# Nanobody mutations against a HicB family antitoxin

The target is the toxin-antitoxin system HicB family antitoxin from Parasutterella.

Target sequence: MTVNMLRYKGYEGSVDCDFSDNLLTGRVLGVRCGLVYEAQTLIELQKAFHQTVDDYLAYCKNENISPEKPFSGNLNIRLGSERHQALAAYARKHGIKINDVIRSAIDRFVQE

Starting nanobody, numbered sequentially rather than by an antibody scheme: EVQLVESGGGLVQAGGSLRLSCVASGITLSIFSLAWYRQPPGNERDWVATIGLSYTNYADSVKGRFTVSRDNAKNTLYLQMNSLEPEDTATYYCWDKSHKIWGQGTLVTVSS

Modelled complex:
């Protein structure tokens, strides 16, 4: 049985045991501002995660900031000039976008 | 130069009250990930309370007796401790997990 991400409103949160502090801890993944939550039971940890996400969203709304989304679909990669050139040539030859070639390659490699 | 400084500890009789303060200098306290911990003499450090933007969470041993709060204008975290018991005797620390900074601690002694 695979453990053990909390999920709420499209966010994921980790679950960790901190035996030195006799505590359960976690953080909201994919958000840069360091959202951390703590509790002494699993039920309370889930509540703390939910409240942490709600606090973050309320903060963003009050400050007129767009909330960060986990897994935006955007990333920066370094292909090197040779792979980049080969990729561009392939896309041009077949009349498709570079982005579509990459998406297809990823789907094939991770079998989706 | 960056530090958290706790104050307000002291000797108090059982049933009494104290208000602890934690003032940050050199940084702004985290909006989402602030906590109080305590270390009883000769024992491991225990989590006491956590405060985010709009939520609080408490260890069962202090629930209903302690209240955590913050004053962002004064860059200060507070712990109001009521109905103190001898088992509350400890050095109390504030913790900003996002900045990974502990305070130096303030001693609270509760006499019977």
């Amino acid at each position: 049985m695979t453990v053990n991400m909390l999920r709420y409103k499209g966010y994921e949160g980790s679950v960790d045991c901190d035996f030195s502090d006799n505590l359960l801890t976690g953080r909201v993944l994919g958000v840069r501002c360091g959202l951390v939550y703590e509790a002494q039971t699993l039920i309370e940890l889930q509540k703390a995660f939910h409240q942490t996400v709600d606090d973050y969203l309320a903060y963003c709304k009050n400050e007129n900031i767009s909330p960060e989304k986990p897994f935006s679909g955007n990333l920066n990669i370094r292909l090197g000039s040779e792979r980049h050139q080969a990729l561009a040539a392939y896309a041009r030859k077949h009349g498709i976008k570079i982005n579509d070639v990459i998406r297809s390659a990823i789907d094939r490699f991770v079998q989706e | 130069e960056v530090q958290l400084v706790e104050s307000g500890g002291g000797l108090v009789q059982a049933g009494g009250s104290l208000r602890l303060s934690c003032v940050a200098s050199g940084i702004t306290l985290s909006i989402f990930s602030l906590a109080w911990y305590r270390q009883p003499p000769g024992n491991e450090r225990d989590w006491v309370a956590t405060i985010g933007l709009s939520y609080t969470n408490y260890a069962d041993s202090v629930k209903g007796r302690f209240t955590v709060s913050r004053d962002n204008a004064k860059n200060t975290l507070y712990l109001q401790m009521n109905s103190l018991e001898p088992e509350d005797t400890a050095t109390y620390y504030c913790w900003d997990k996002s900045h990974k900074i502990w305070g130096q601690g303030t001693l609270v002694t509760v006499s019977s």

Every structure here is computed, and every binding outcome is inferred from those structures rather than measured.

## The CDR1 and CDR2 loops

The binder is changed by I31T/T50P, and what follows for predicted binding is impairment. CDR1 trades a hydrophobic side chain for a small polar one, while CDR2 loses a hydroxyl. Neither this variant nor the starting nanobody docks convincingly, so contacts cannot explain the difference.

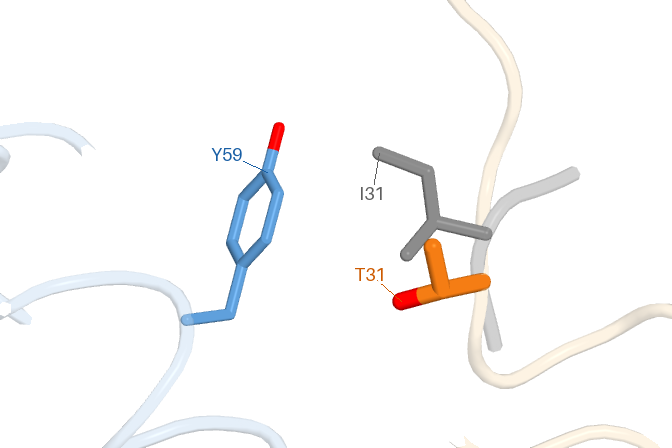
Binder mutation I31T near target Y59, with the old side chain in gray, the new one in orange and target residues in blue. In every panel, a dashed line is a polar contact in that particular model; only those that persist from model to model count as bonds in the text.

Computed for S33I/S54K/N57F: weaker binding to the target. Three small polar residues, in CDR1 and CDR2, give way to larger hydrophobic or charged ones. The binder's placement remains uncertain, and the start remains the parent sequence, the best design so far.

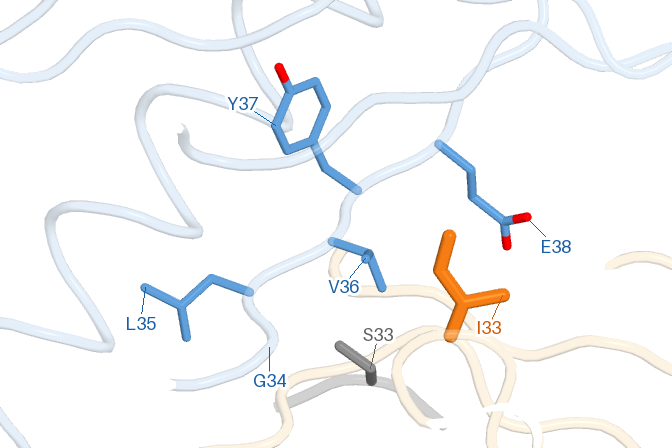
Binder mutation S33I beside target residues G34 through E38.

Basically, I31F/F32Y/L53V pushes predicted binding downward. CDR1 gains an aromatic ring and a hydroxyl, and a hydrophobic CDR2 side chain gets shorter. Without a reliable complex, the loss cannot be traced to any one of them.

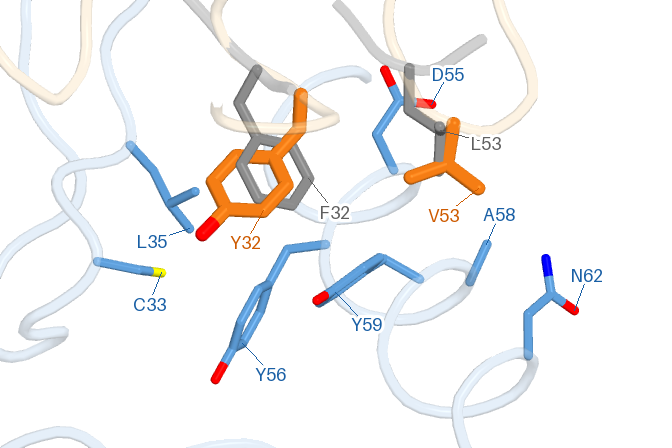
Binder mutations F32Y and L53V, with target residues including C33, L35, D55 and Y59.

With I31L/S54T/A59M, modelled binding goes down. The CDR1 mutation only moves a branch, while the two in CDR2 add bulk. Again there is no dependable binding mode to interpret.

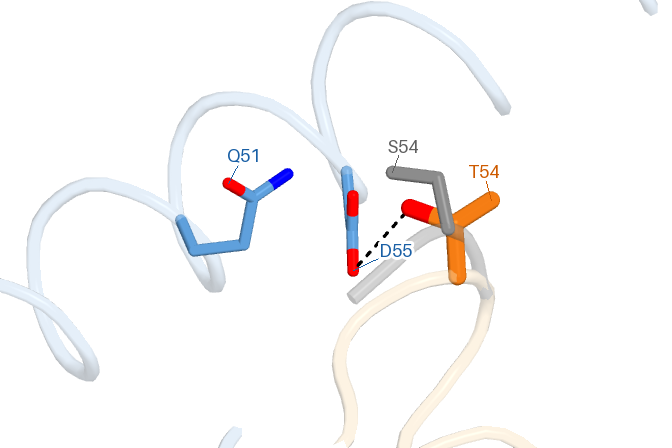
Binder mutation S54T near target Q51 and D55.

The predicted outcome of L53R/Y58M is a loss of binding to the target. CDR2 acquires a positive charge and gives up an aromatic ring, and the binder still finds no definite position.

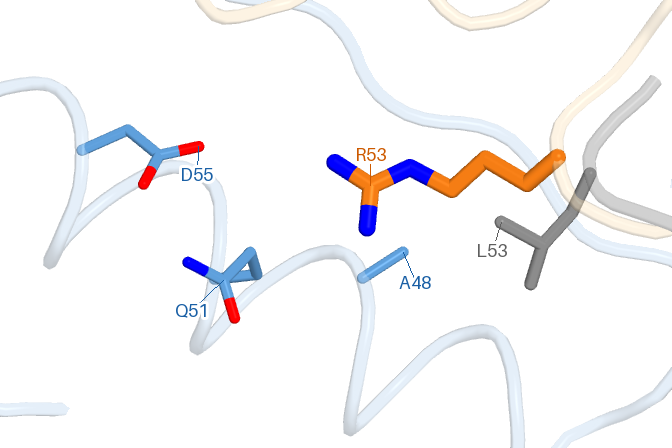
Binder mutation L53R near target A48, Q51 and D55, with the parent overlaid on the variant's pose.

Variant I31V/Y55T/Y58R leads to a predicted affinity loss. It trims a CDR1 side chain and replaces two CDR2 tyrosines with nonaromatic residues. Its docking is also unresolved, so the starting sequence stays the parent.

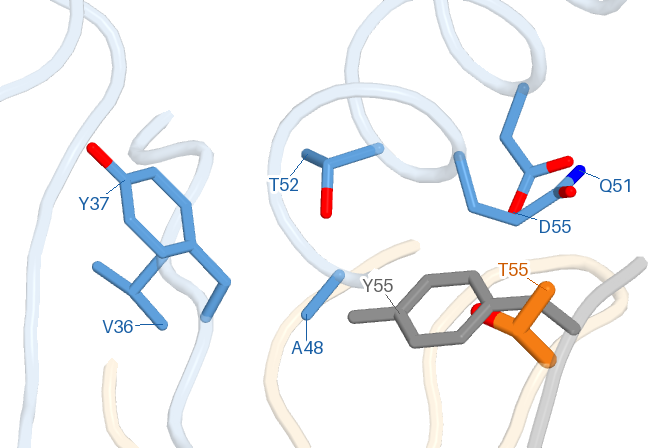
Binder mutation Y55T among target V36, Y37, A48, Q51, T52 and D55.

## The target's strand and helix surface

The binder is changed by Y55W/S98N/H99R, and what follows for predicted binding is a large enhancement. A well-defined complex now appears. In CDR2, W55 rests against target Y37, A48 and Q51 and hydrogen bonds to target T52. Tryptophan plausibly suits this meeting of strand and helix because it combines a broad nonpolar face with a hydrogen bond donor.

In CDR3, N98 hydrogen bonds to target R27 and lies against target G34, while R99 has no consistent partner. The contacts point to W55 and N98, but the three mutations are never tested separately. All three carry forward in the new parent sequence.

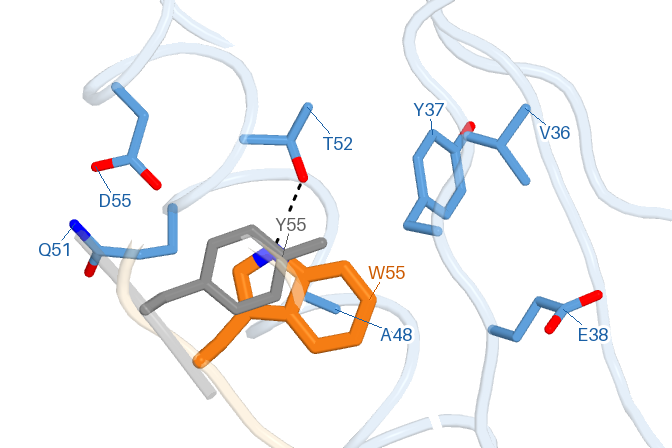
Binder mutation Y55W, with target residues including Y37, A48, Q51 and T52.

Computed for S33Y/A35H: much weaker binding to the target. In the parent's CDR1, S33 hydrogen bonds to the backbone of target V36, and A35 just grazes target E38. The variant no longer docks reliably. Two rings may be too bulky where the binder runs close to the target strand, and the parent is kept.

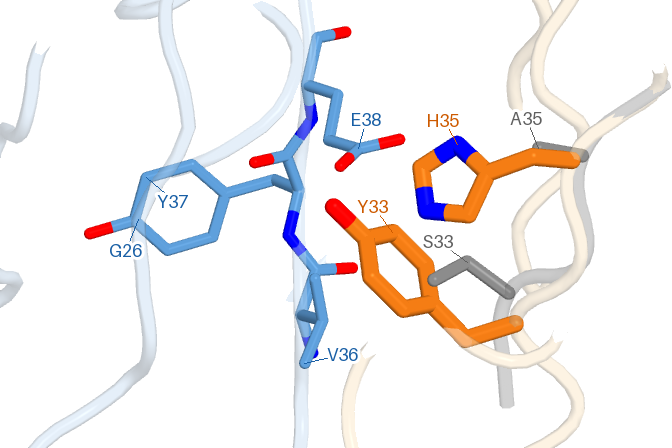
Binder mutations S33Y and A35H, overlaid on the parent's pose near target V36, Y37 and E38.

Basically, I31Q/F32Y pushes predicted binding sharply downward. In the parent, binder I31 nestles against target L35 and Y59, and binder F32 against target C33 and L35. Both mutations bring polar groups to this hydrophobic patch, and the defined complex is lost. Glutamine is the larger chemical departure and so the likelier cause. Neither mutation is kept.

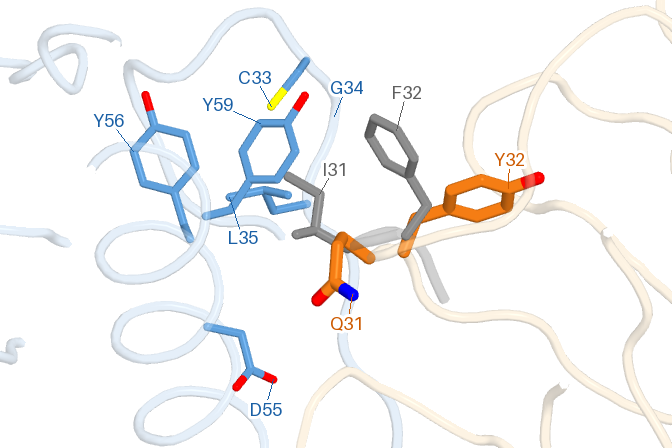
Binder mutations I31Q and F32Y, overlaid on the parent's pose near target C33, L35 and Y59.

With A35P/T56S, modelled binding goes up. Like the alanine before it, P35 in CDR1 only brushes target E38, and position 56 in CDR2 has no lasting target contact as either residue. Elsewhere, binder N98 gains a hydrogen bond to the backbone of target G34, while binder F32 loses touch with target L35. The mutated residues' own contacts do not explain the gain, which may reflect a shift in how the loops sit. This variant becomes the parent sequence.

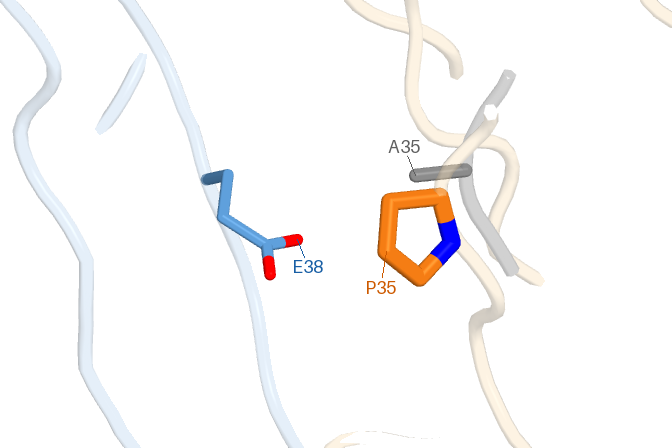
Binder mutation A35P beside target E38.

## Contacts around target C33, E38 and D55

The predicted outcome of I31F/S54N is a large loss of binding to the target. Binder F31 keeps the isoleucine's partners, target L35 and Y59, and adds C33 and Y56. Binder N54 preserves both backbone and side-chain hydrogen bonding to target D55 and also leans on target Q51. However, binder F32 loses its contact with target C33, perhaps displaced by the neighboring ring. That hardly accounts for so large a drop, but the variant shows that extra contacts need not mean a better fit. It is set aside.

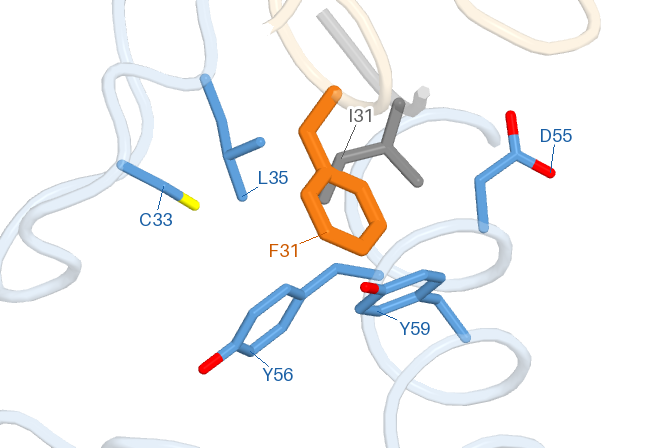
Binder mutation I31F among target C33, L35, D55, Y56 and Y59.

Variant P35L/N98Q leads to a predicted affinity loss. Binder L35 presses more fully on target E38 than proline did, though a leucine offers nothing to its charged end. In CDR3, Q98 still lies against target G34 but lacks the hydrogen bond that N98 made to its backbone. The extra methylene may carry the amide out of position. The parent retains P35 and N98.

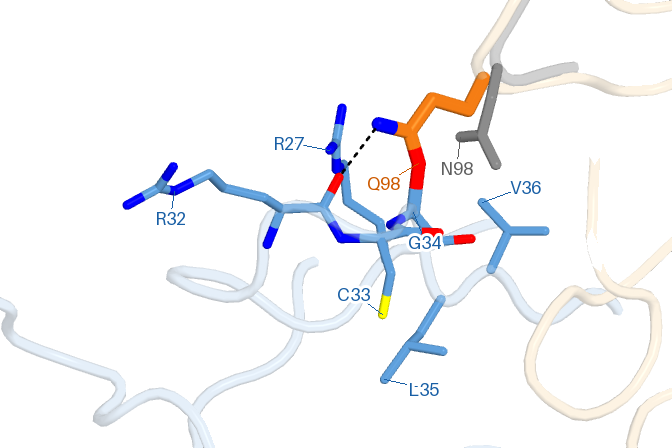
Binder mutation N98Q, with target residues including R27, C33, G34 and V36.

The binder is changed by F32Y/T50V, and what follows for predicted binding is enhancement. Where F32 met only target C33, Y32 contacts C33, G34 and L35 and hydrogen bonds to the C33 backbone. In CDR2, V50 keeps the packing against target E38 but cannot make the threonine's hydrogen bond, and binder framework residue W47 now supplies one to that glutamate.

Both mutations enter the parent sequence. F32Y also appeared in two unfavorable variants, each time with a mutation at binder position 31, so its company or background may have been the problem there.

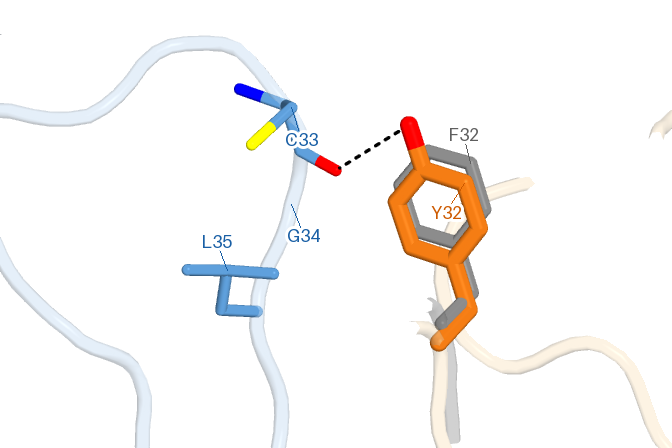
Binder mutation F32Y beside target C33, G34 and L35.

Computed for Y32I/N57G: much weaker binding to the target. Isoleucine removes the CDR1 ring that covered target C33 through L35, along with its hydrogen bond. Glycine strips the side chain from N57 in CDR2, which hydrogen bonded to the backbone of target E38 and rested on target A39. With two separate footholds altered, no trustworthy complex forms, and either mutation could be responsible. The parent stands.

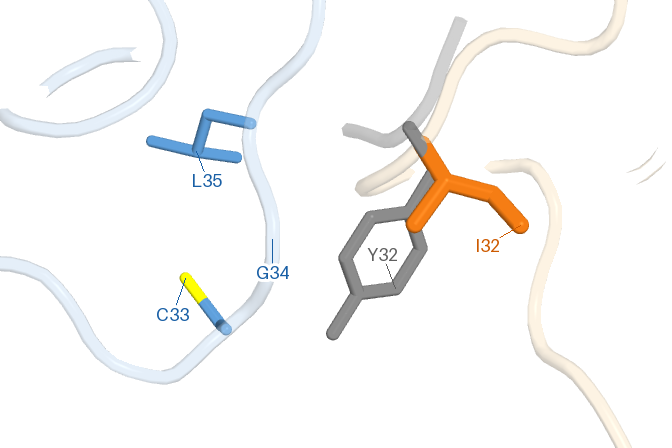
Binder mutation Y32I, overlaid on the parent's pose near target C33, G34 and L35.

Basically, P35A/V50T pushes predicted binding upward. Both mutations restore starting residues. Binder A35 makes only glancing contact with target E38, as proline did, while T50 both packs against that glutamate and hydrogen bonds to it. Threonine has nearly the shape of valine, but its hydroxyl is a natural partner for a carboxylate.

The surrounding interface adjusts too. Binder W47 exchanges its hydrogen bond to target E38 for one from its backbone to target D21, and binder K97 settles against target V36. On the other side of the balance, binder Y32 and S54 lose hydrogen bonds to target C33 and Q51, respectively, and binder D46 approaches the like-charged target D21.

This variant becomes the parent sequence. Its success suggests that the earlier gains owed more to T56S and F32Y than to P35 and V50, though none is tested alone.

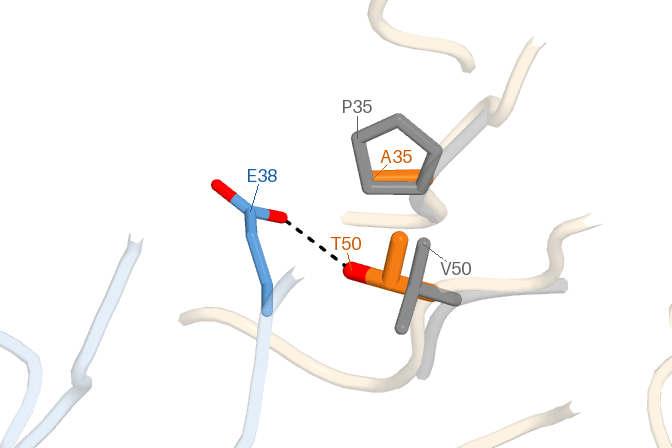
Binder mutations P35A and V50T beside target E38.

## Where CDR1, CDR2 and CDR3 meet the target

With S30F/S54Q/K97H, modelled binding goes down steeply. In the parent, binder S30 skims target Y59, S54 hydrogen bonds to target D55 through both backbone and side chain, and K97 lies along target T25 and V36. The variant enlarges both serines and swaps the flexible lysine for a ring. It has no credible docked position, so the cause is unresolved, and it is dropped.

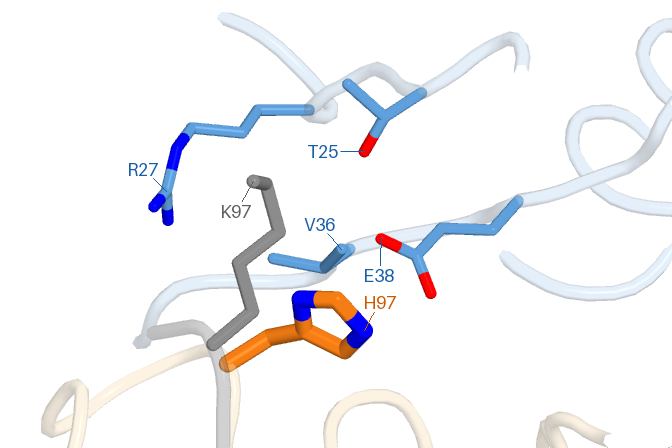
Binder mutation K97H, overlaid on the parent's pose near target T25, R27, V36 and E38.

The predicted outcome of I31L/S54G is a large loss of binding to the target. Binder I31 touched target L35, Y56 and Y59, whereas leucine keeps only Y59 and turns to C33. Binder G54 makes backbone hydrogen bonds to target Q51 and D55 but has no hydroxyl to offer the aspartate.

The binder also seems to shift. Its Y32 leaves target L35, and its framework Y37 takes over from W47 in hydrogen bonding to target D21. New contact between binder L53 and target T52 and the separation of binder D46 from target D21 evidently do not compensate. Both isoleucine's shape and serine's hydroxyl may matter, and the parent keeps them.

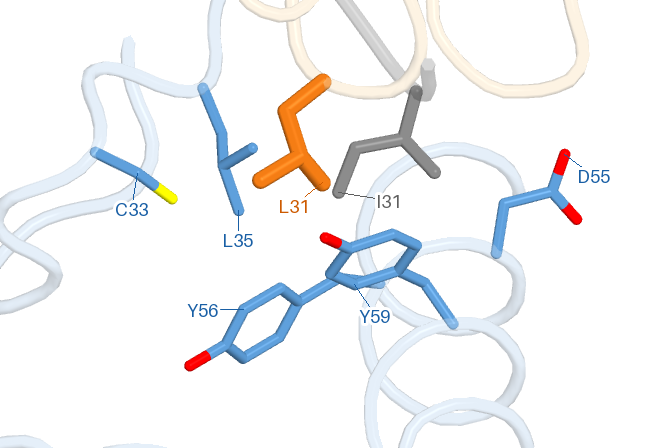
Binder mutation I31L among target C33, L35, D55, Y56 and Y59.

Variant Y32F/K97Y leads to a predicted affinity loss. Binder F32 contacts target C33 and L35, as tyrosine did, and extends to Y56 and Y59, but binder I31 loses L35 and Y56. The ring thus seems to take over its neighbor's space. In CDR3, Y97 keeps target V36, gives up T25, and packs against and hydrogen bonds to E38. Binder W47 also engages target E38, and binder S33 packs on target V36, but binder N98 loses its hydrogen bond to target R27. The exchange appears unfavorable overall, and the parent is retained.

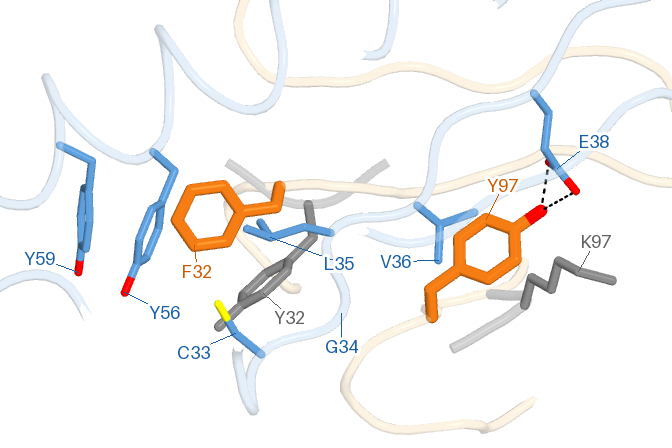
Binder mutations Y32F and K97Y, with target residues including C33, L35, V36, E38, Y56 and Y59.

## The whole interface

The best design is the P35A/V50T variant, which differs from the start by F32Y/Y55W/T56S/S98N/H99R. It has a confidently modelled interface and is predicted to bind far better than the starting nanobody.

Final sequence: EVQLVESGGGLVQAGGSLRLSCVASGITLSIYSLAWYRQPPGNERDWVATIGLSWSNYADSVKGRFTVSRDNAKNTLYLQMNSLEPEDTATYYCWDKNRKIWGQGTLVTVSS

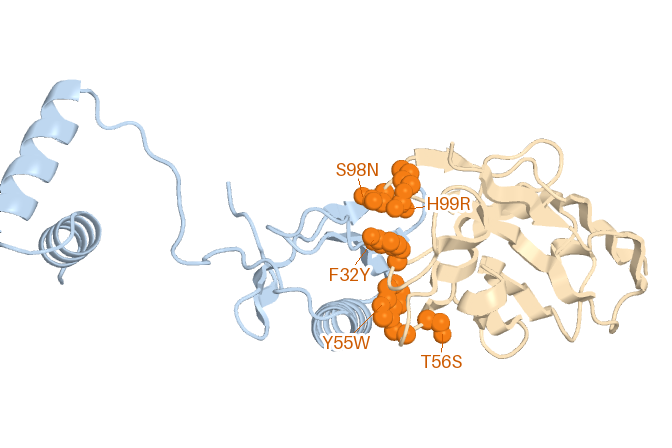
The final complex, with the target in pale blue, the binder in pale orange and side chains that differ from the start as orange spheres.

The predictions favor a binder that covers hydrophobic surface on both sides of a hydrogen-bonded target strand. In CDR1, they favor isoleucine at 31 against target L35, Y56 and Y59, and an aromatic residue at 32, preferably tyrosine, against target C33 and L35. In CDR2, they favor tryptophan at 55 against target Y37, A48, Q51 and T52, with L53 resting on target D55.

The favored polar contacts use short side chains. Binder S33 and N57 hydrogen bond to the backbone of target V36 and E38, T50 to the E38 side chain, S54 to D55, and N98 to R27. Binder K97 adds packing on target T25 and V36. Beyond the loops, binder W47 contacts target D21, L23 and Q40, binder D60 makes a backbone hydrogen bond to Q40, and binder K63 forms a salt bridge with E44. The closeness of binder D46 to target D21 is a possible liability that remains untested.

The predictions disfavor replacing binder I31 or S54, adding bulk at 33 or 35, placing a ring at 97, lengthening N98, or removing the ring at 32 together with the side chain at 57. Because every variant combines mutations, these are tendencies rather than isolated effects. Overall, they favor keeping this close fit over reaching for more contacts with larger side chains.